# Designing a nanobody against a DUF3572 domain-containing protein

The target, a DUF3572 domain-containing protein from Hyphomicrobiales: MIRQTQEQADPEMVAITALAFIAADPERLERFLLLTGTQPETIRLGARQPGFLSGVMQQVVGWEPWLLEFAAYAEMAPADVVRAADRLAAET

The starting nanobody, numbered sequentially rather than by an antibody scheme: EVQLVESGGGVVQPGGSLRLSCVASRITIEKNSMAWYRQTPGNQRDWLATIFSSGDKLYADSVKGRFTVSRDNAKNTVYLQMNSLRPEDTALYYCRDRMNGYWGQGTLVTVSS

This is the structural model for those sequences.
């Protein structure tokens, strides 16, 4: 759950929330694992690795259905999700 | 290798318009999310607009109503129409393949009286 923001959410928290959004839905999880080649056992460790989290955000913002669904899930504007992904990539 | 080549930059007076082009090779822009960014010296690149594979578009508040992203799938080209230009729009403008992370080399836009 992401707190309401004033246009700038904590990018790492957004990415952790995006990972939860993917992992909570078997179809999203299957798609993520398939597209990234990620092994299921690395997901738990990946939440502690900023480079992995940046990759999660890139999957979300690169595919419109996930961007819109995640934005709704996180109660964020889609533009703010894109900015969070860009900020996270710059920090890692 | 994928190449994104921006063009159409130049010098224009405030209130003027420019149309930027981004020609892509070795990717199909129709199947990708394509975006425009700009950068001023000493700053990070700022996201401006995205056009998704569906044709849907998303804009940053700073350019909404003035800039329009579009594409021509037959030419594998993405466009940024910039209207009502202001001096603060002066920047190096980049095209980006959002799905794969590729960047173009940039095209310079200078808005100056």
């Amino acid at each position: 759950m992401i707190r309401q923001t004033q246009e700038q959410a904590d990018p790492e928290m957004v990415a952790i929330t995006a990972l939860a959004f993917i992992a909570a839905d078997p179809e999203r999880l299957e798609r993520f694992l398939l597209l990234t080649g990620t092994q299921p056992e690395t997901i738990r460790l990946g939440a502690r690795q900023p480079g992995f989290l940046s990759g999660v955000m890139q999957q979300v913002v690169g595919w419109e259905p996930w961007l819109l669904e995640f934005a709704a899930y996180a109660e964020m504007a889609p533009a703010d999700v894109v900015r969070a992904a860009d900020r996270l990539a710059a920090e890692t | 290798e994928v190449q994104l080549v921006e063009s159409g930059g130049g010098v224009v007076q405030p209130g003027g318009s420019l149309r930027l082009s981004c020609v892509a090779s070795r990717i199909t822009i129709e199947k990708n999310s394509m975006a425009w960014y700009r950068q001023t010296p000493g700053n990070q690149r700022d996201w401006l607009a995205t056009i998704f594979s569906s044709g849907d578009k998303l804009y940053a508040d700073s350019v909404k109503g003035r800039f329009t992203v579009s594409r021509d799938n037959a030419k594998n080209t993405v466009y940024l129409q910039m209207n009502s230009l202001r001096p603060e729009d002066t920047a190096l403008y980049y095209c980006r393949d959002r799905m794969n992370g590729y960047w173009g080399q940039g095209t310079l836009v200078t808005v100056s009286s």

All structures and outcomes here are computed predictions, not measurements, and real binding may differ.

## CDR2 and target E64

Design 1 makes the edit S54→K, and its predicted grip is looser than the starting nanobody's. S54, in CDR2, hydrogen-bonds to target E64. Lysine offers a complementary charge, but its reach may be too long for this spot, and the variant has no reliable pose.

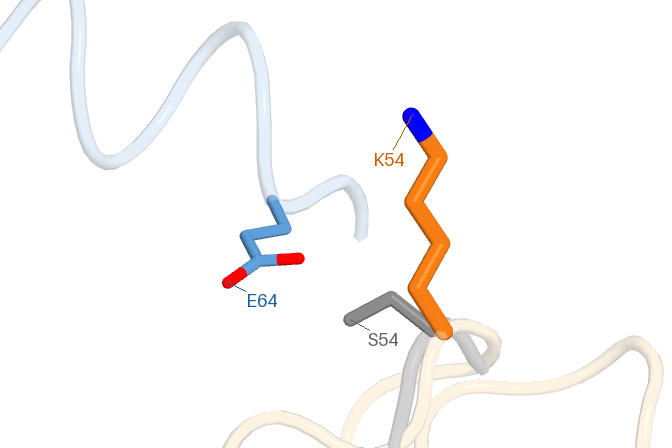
S54→K beside target E64, with the old side chain gray, the new one orange and target residues blue. The close-ups each come from a single predicted structure, whose polar contacts are dashed; the text follows the consensus of the predictions, so the two can differ.

Design 2, S54→D/L58→S/M99→L, probably loses affinity. Aspartate brings a negative charge toward target E64, serine shortens the CDR2 leucine resting on target P78, and leucine replaces a CDR3 methionine that grazes target G62. The pose is uncertain and the cause unresolved.

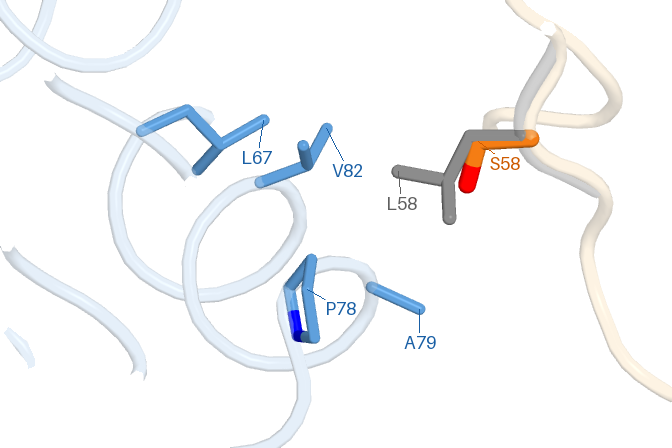
L58→S, overlaid on the parent's pose, with target L67, P78, A79 and V82.

Design 3, D56→N, is predicted to bind better. In the parent, the best design so far, CDR2's D56 lies against target E64, putting like charges together. Asparagine keeps that contact and adds a hydrogen bond. Trading repulsion for a donor of similar size likely explains the gain, and this design becomes the parent.

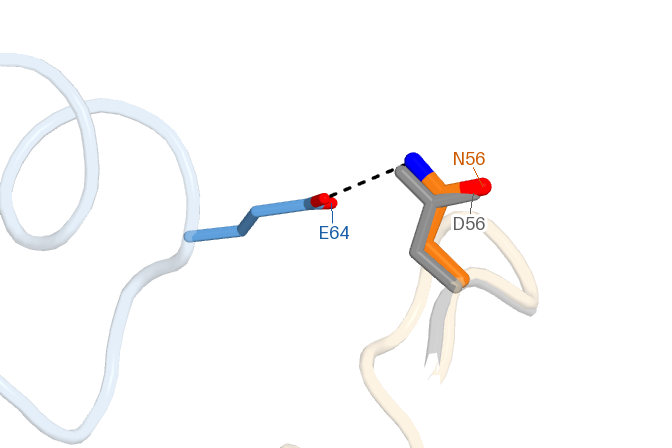
D56→N beside target E64.

With design 4, F52→Y/N56→H/M99→T, the modelled grip is much looser. The edits add a hydroxyl to the CDR2 ring lying on target E64 and L67, replace the asparagine bonded to target E64, and shorten the methionine near target G62 and W63. No dependable pose shows which matters.

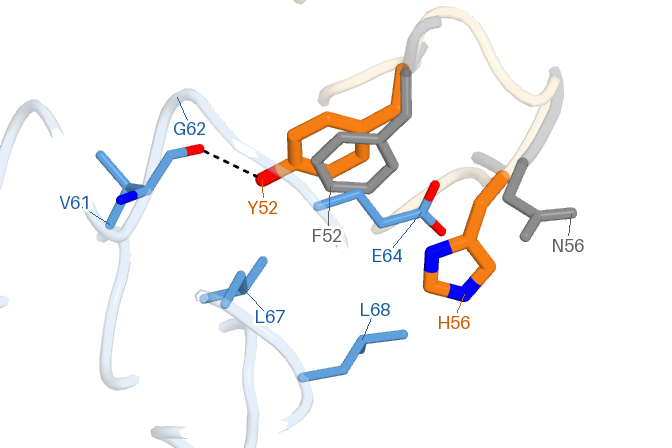
F52→Y/N56→H with target V61, G62, E64, L67 and L68.

## CDR3 and target D86, alongside CDR2

Design 5, S54→G/L58→G/R98→T, probably suffers a large loss in affinity. The glycines remove the side chains that meet target E64 and P78. Threonine replaces CDR3's R98, which lies on target V61 and forms a salt bridge with target D86. With so much removed together, the placement becomes uncertain.

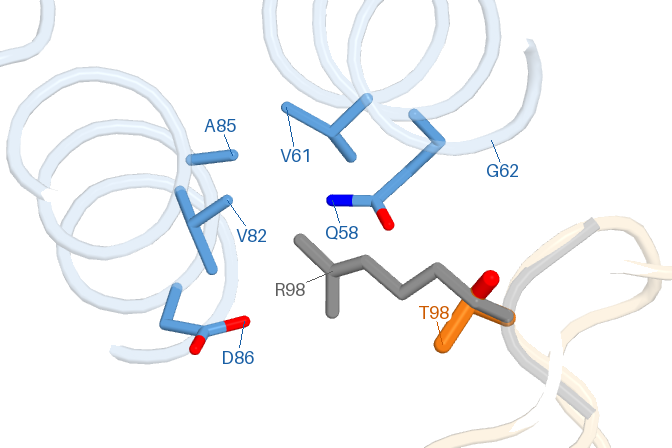
R98→T, overlaid on the parent's pose, with target Q58, V61, V82 and D86.

Design 6, L58→F/R96→E/R98→Y, is expected to bind far worse. Both parent arginines pair with target D86; now one is acidic and the other aromatic, while a larger group replaces the leucine on target P78. Charge repulsion is plausible, but the unsettled pose cannot confirm it.

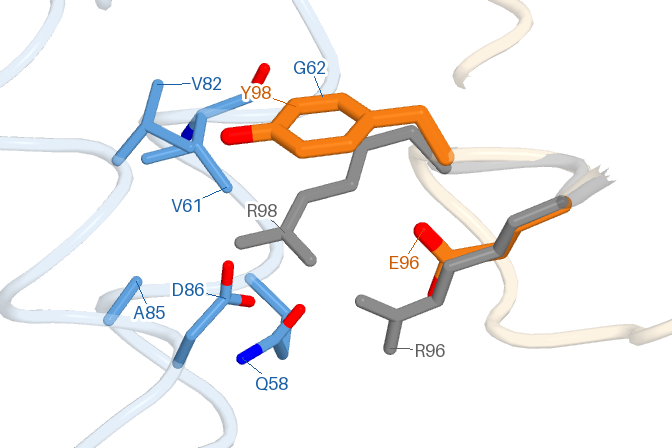
R96→E/R98→Y, overlaid on the parent's pose, with target V61, V82 and D86.

In design 7, N56→S/L58→Y/R96→K, the computed hold is much weaker. Lysine preserves the positive charge facing target D86, but serine shortens the partner of target E64 and tyrosine adds bulk at target P78. The complex is poorly defined, and no edit can be singled out.

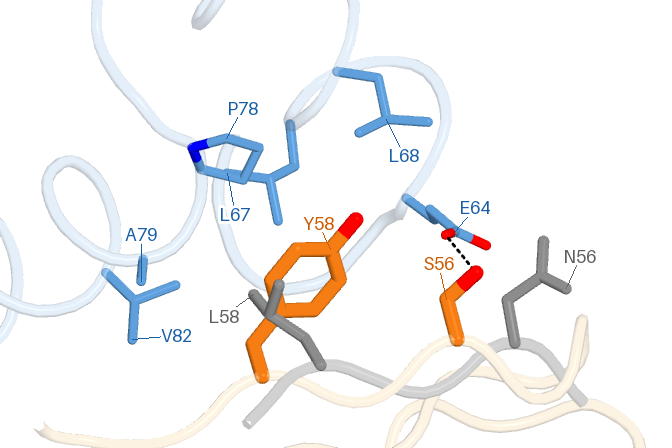
N56→S/L58→Y with target E64, L67, P78 and A79.

## The surface from target Q58 to L67

Design 8, S33→H, likely brings a steep drop in affinity. S33, in CDR1, hydrogen-bonds to the backbone of target G62. Glycine lets a partner approach closely, so a ring may simply not fit, though there is no trustworthy pose to check.

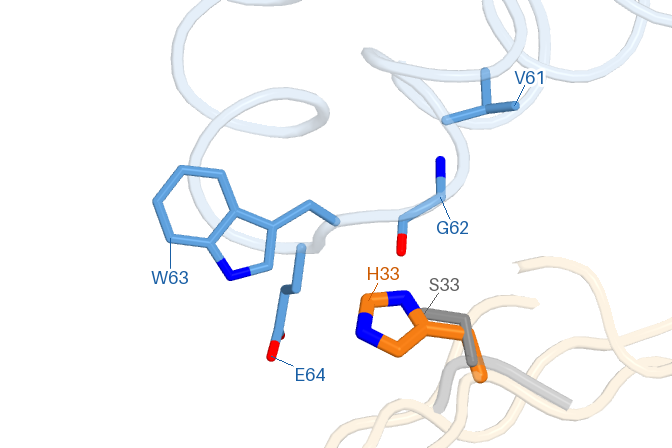
S33→H with target V61, G62, W63 and E64.

Design 9, F52→T, is predicted to bind much worse. The parent's ring covers target L67 and part of target E64. Threonine probably cannot span that surface, and the binder's position becomes unclear.

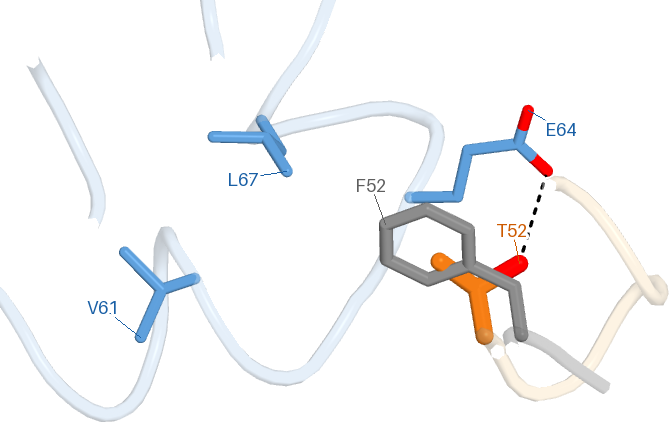
F52→T with target V61, E64 and L67.

Design 10, R98→N, has a far looser predicted grip. The parent's arginine reaches both target V61 and D86. Asparagine is shorter and neutral, but without a settled pose this design alone cannot tell us which difference counts.

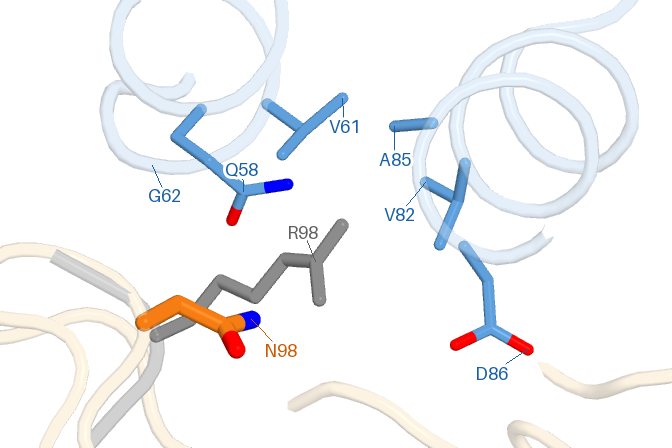
R98→N with target Q58, V61, V82 and D86.

For design 11, F52→N, a large loss in affinity is probable, and the pose is again unreliable. A second small polar residue thus fares poorly against target E64 and L67, which suggests that the ring's broad face matters.

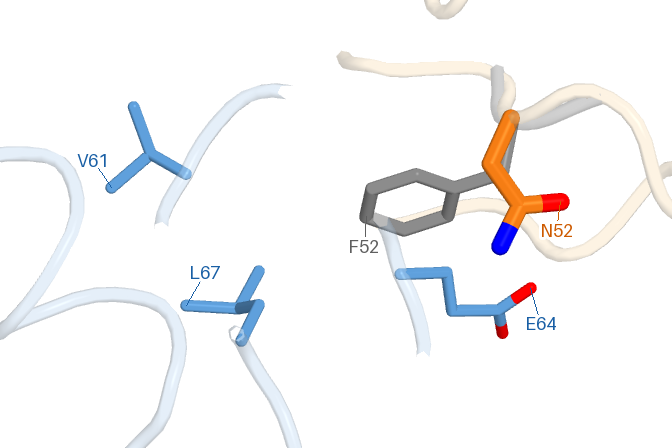
F52→N, overlaid on the parent's pose, with target V61, E64 and L67.

Design 12, S54→N, is modelled as binding worse, with no clear placement. Asparagine could in principle donate a hydrogen bond to target E64, as serine does. Together with the lysine result, this suggests that the donor must also have the appropriate length.

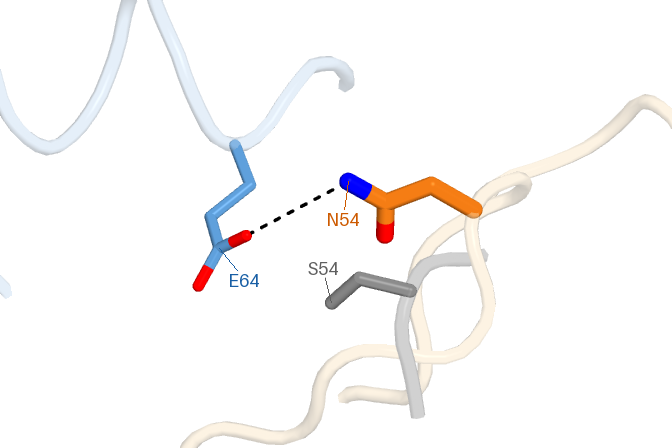
S54→N beside target E64.

The expected grip of design 13, S54→K/R98→T/M99→A, is much looser. It repeats the lysine that is unfavorable alone, replaces the arginine touching target V61 and D86, and trims the methionine near target G62 and W63. The pose is uncertain, and the CDR3 edits cannot be judged separately.

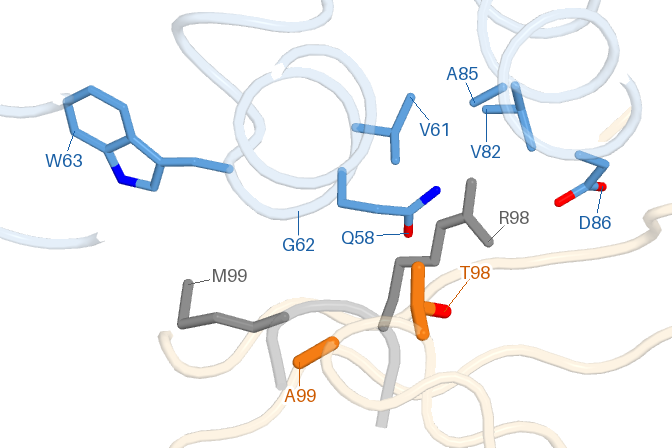
R98→T/M99→A with target V61, G62, W63 and D86.

Design 14, R98→Q, probably gains a great deal of affinity. Glutamine gives up the salt bridge to target D86 and only brushes target Q58, V61, G62 and V82, while the binder's M99 settles onto target G62. These contacts do not fully explain the gain. Since neutral asparagine fares poorly, length may be decisive: glutamine perhaps reaches the surface while allowing a closer fit than arginine. This is the new parent.

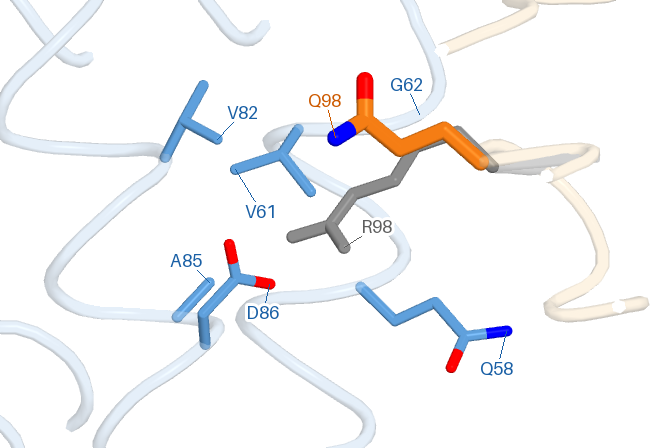
R98→Q with target Q58, V61, G62, V82 and D86.

Design 15, F52→S/S54→T/G101→Y, is predicted to bind far worse. It removes the ring from target E64 and L67, branches the serine bonded to target E64, and enlarges a CDR3 glycine skimming target Q58. Going by designs 9 and 11, losing the ring could suffice, but the pose is too uncertain to say.

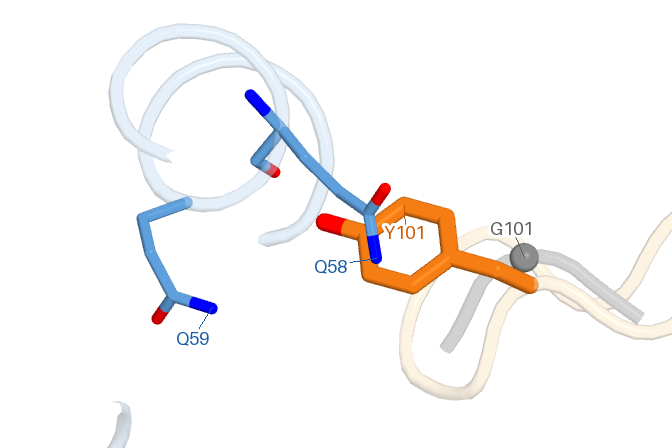
G101→Y, overlaid on the parent's pose, with target Q58 and Q59.

Design 16, S33→A/F52→Y/M99→T, has a tighter modelled grip and becomes the parent. A33 rests against target G62 where serine made a hydrogen bond. T99 now bonds to that glycine's backbone, replacing methionine's contact with target G62 and W63. Y52 stays on target E64 and L67 and adds a hydrogen bond to the backbone of target V61.

The framework contacts shift too. The binder's Q44 meets target A90, W47 gains a backbone hydrogen bond with target D86, and D46 comes near that same negative charge. The binder's Y37 loses its hydrogen bond to target D86, and R96 its salt bridge. No edit can take sole credit. F52→Y and M99→T also appear in design 4, so their value may depend on the surrounding residues.

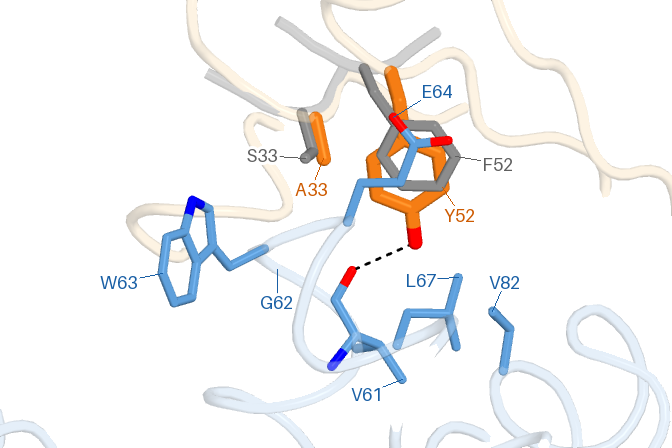
S33→A/F52→Y with target V61, G62, E64 and L67.

## CDR1 and CDR2 at target G62 and E64

Design 17, A33→R, likely costs much affinity and yields no dependable pose. Alanine's methyl group sits directly against target G62. As with histidine, the probable difficulty is too little room.

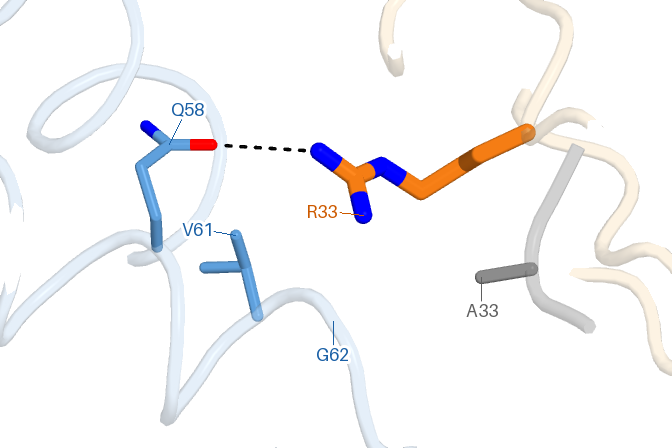
A33→R with target Q58, V61 and G62.

Design 18, S54→A, is expected to bind much worse. Without the hydroxyl, the hydrogen bond to target E64 disappears, leaving only a faint contact. Elsewhere, the binder's Y37 regains its bond to target D86, W47 and D46 lose their contacts with that residue, and L58 meets target A79. The hydroxyl apparently helps set the whole binder's position.

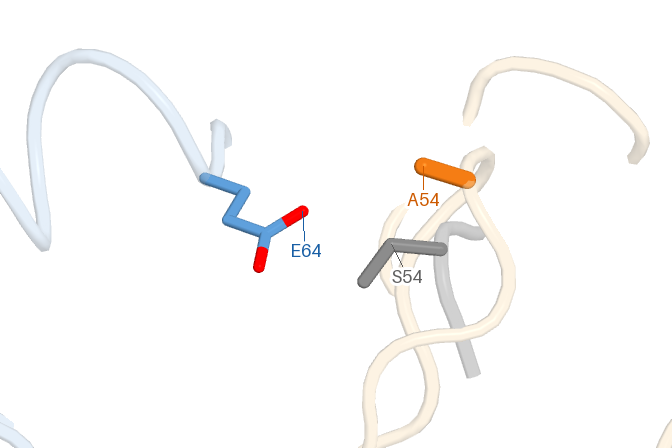
S54→A beside target E64.

Design 19, A33→K/Y52→N/N56→D, has a far weaker computed grip and an ill-defined pose. It puts a long chain at target G62, removes the ring meeting target V61, E64 and L67, and restores a negative charge beside target E64. Each edit echoes an earlier unfavorable choice, though their shares are unknown.

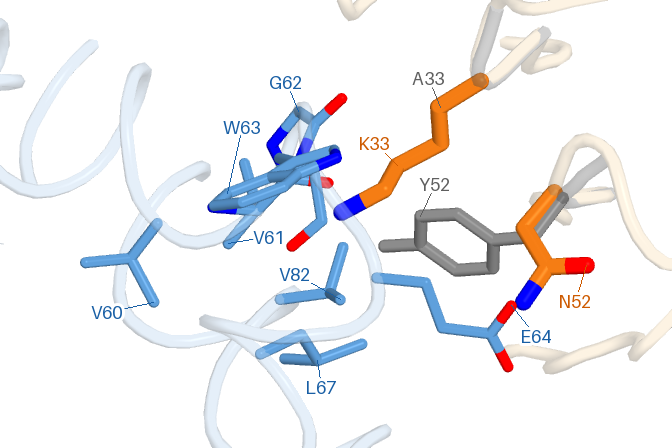
A33→K/Y52→N, overlaid on the parent's pose, with target V61, G62, E64 and L67.

## The whole interface

The best overall is design 16, which differs from the start by S33→A/F52→Y/D56→N/R98→Q/M99→T. It is predicted to bind far better than the starting nanobody, with a confidently modelled interface.

Its sequence: EVQLVESGGGVVQPGGSLRLSCVASRITIEKNAMAWYRQTPGNQRDWLATIYSSGNKLYADSVKGRFTVSRDNAKNTVYLQMNSLRPEDTALYYCRDQTNGYWGQGTLVTVSS

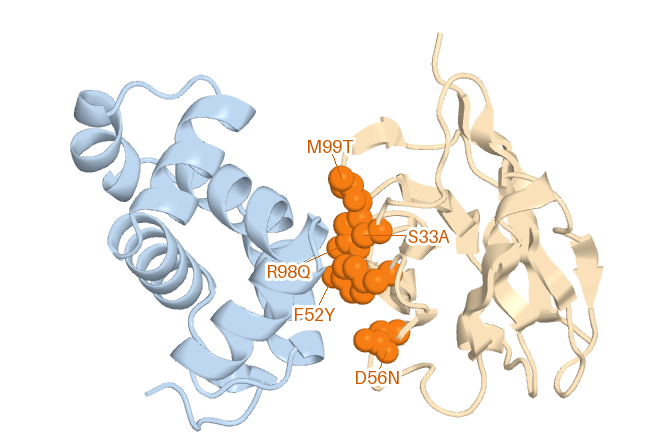
The final complex, with the target pale blue, the binder pale orange and side chains that differ from the start as orange spheres.

On this helical surface, the predictions favor neutral hydrogen-bond donors around target E64: serine at binder position 54 and asparagine at 56. They favor an aromatic ring at 52 over target E64 and L67, and a small residue at 33 against target G62. In CDR3, glutamine is preferred at 98, beside target V61. The best combination also uses Y52 and T99 to bond to the target's backbone, although neither is tested alone.

The binder's L58 covers target P78, while its framework W47 lies across target A79, V82, R83 and D86, with Y37 and Q44 meeting target D86 and A90. No single edit tests these contacts.

The predictions argue against bulk at binder position 33, small polar residues at 52, lengthening the serine at 54 or removing its hydroxyl, aspartate at 56, and asparagine at 98. Salt bridges to target D86 appear dispensable, as the best design has none.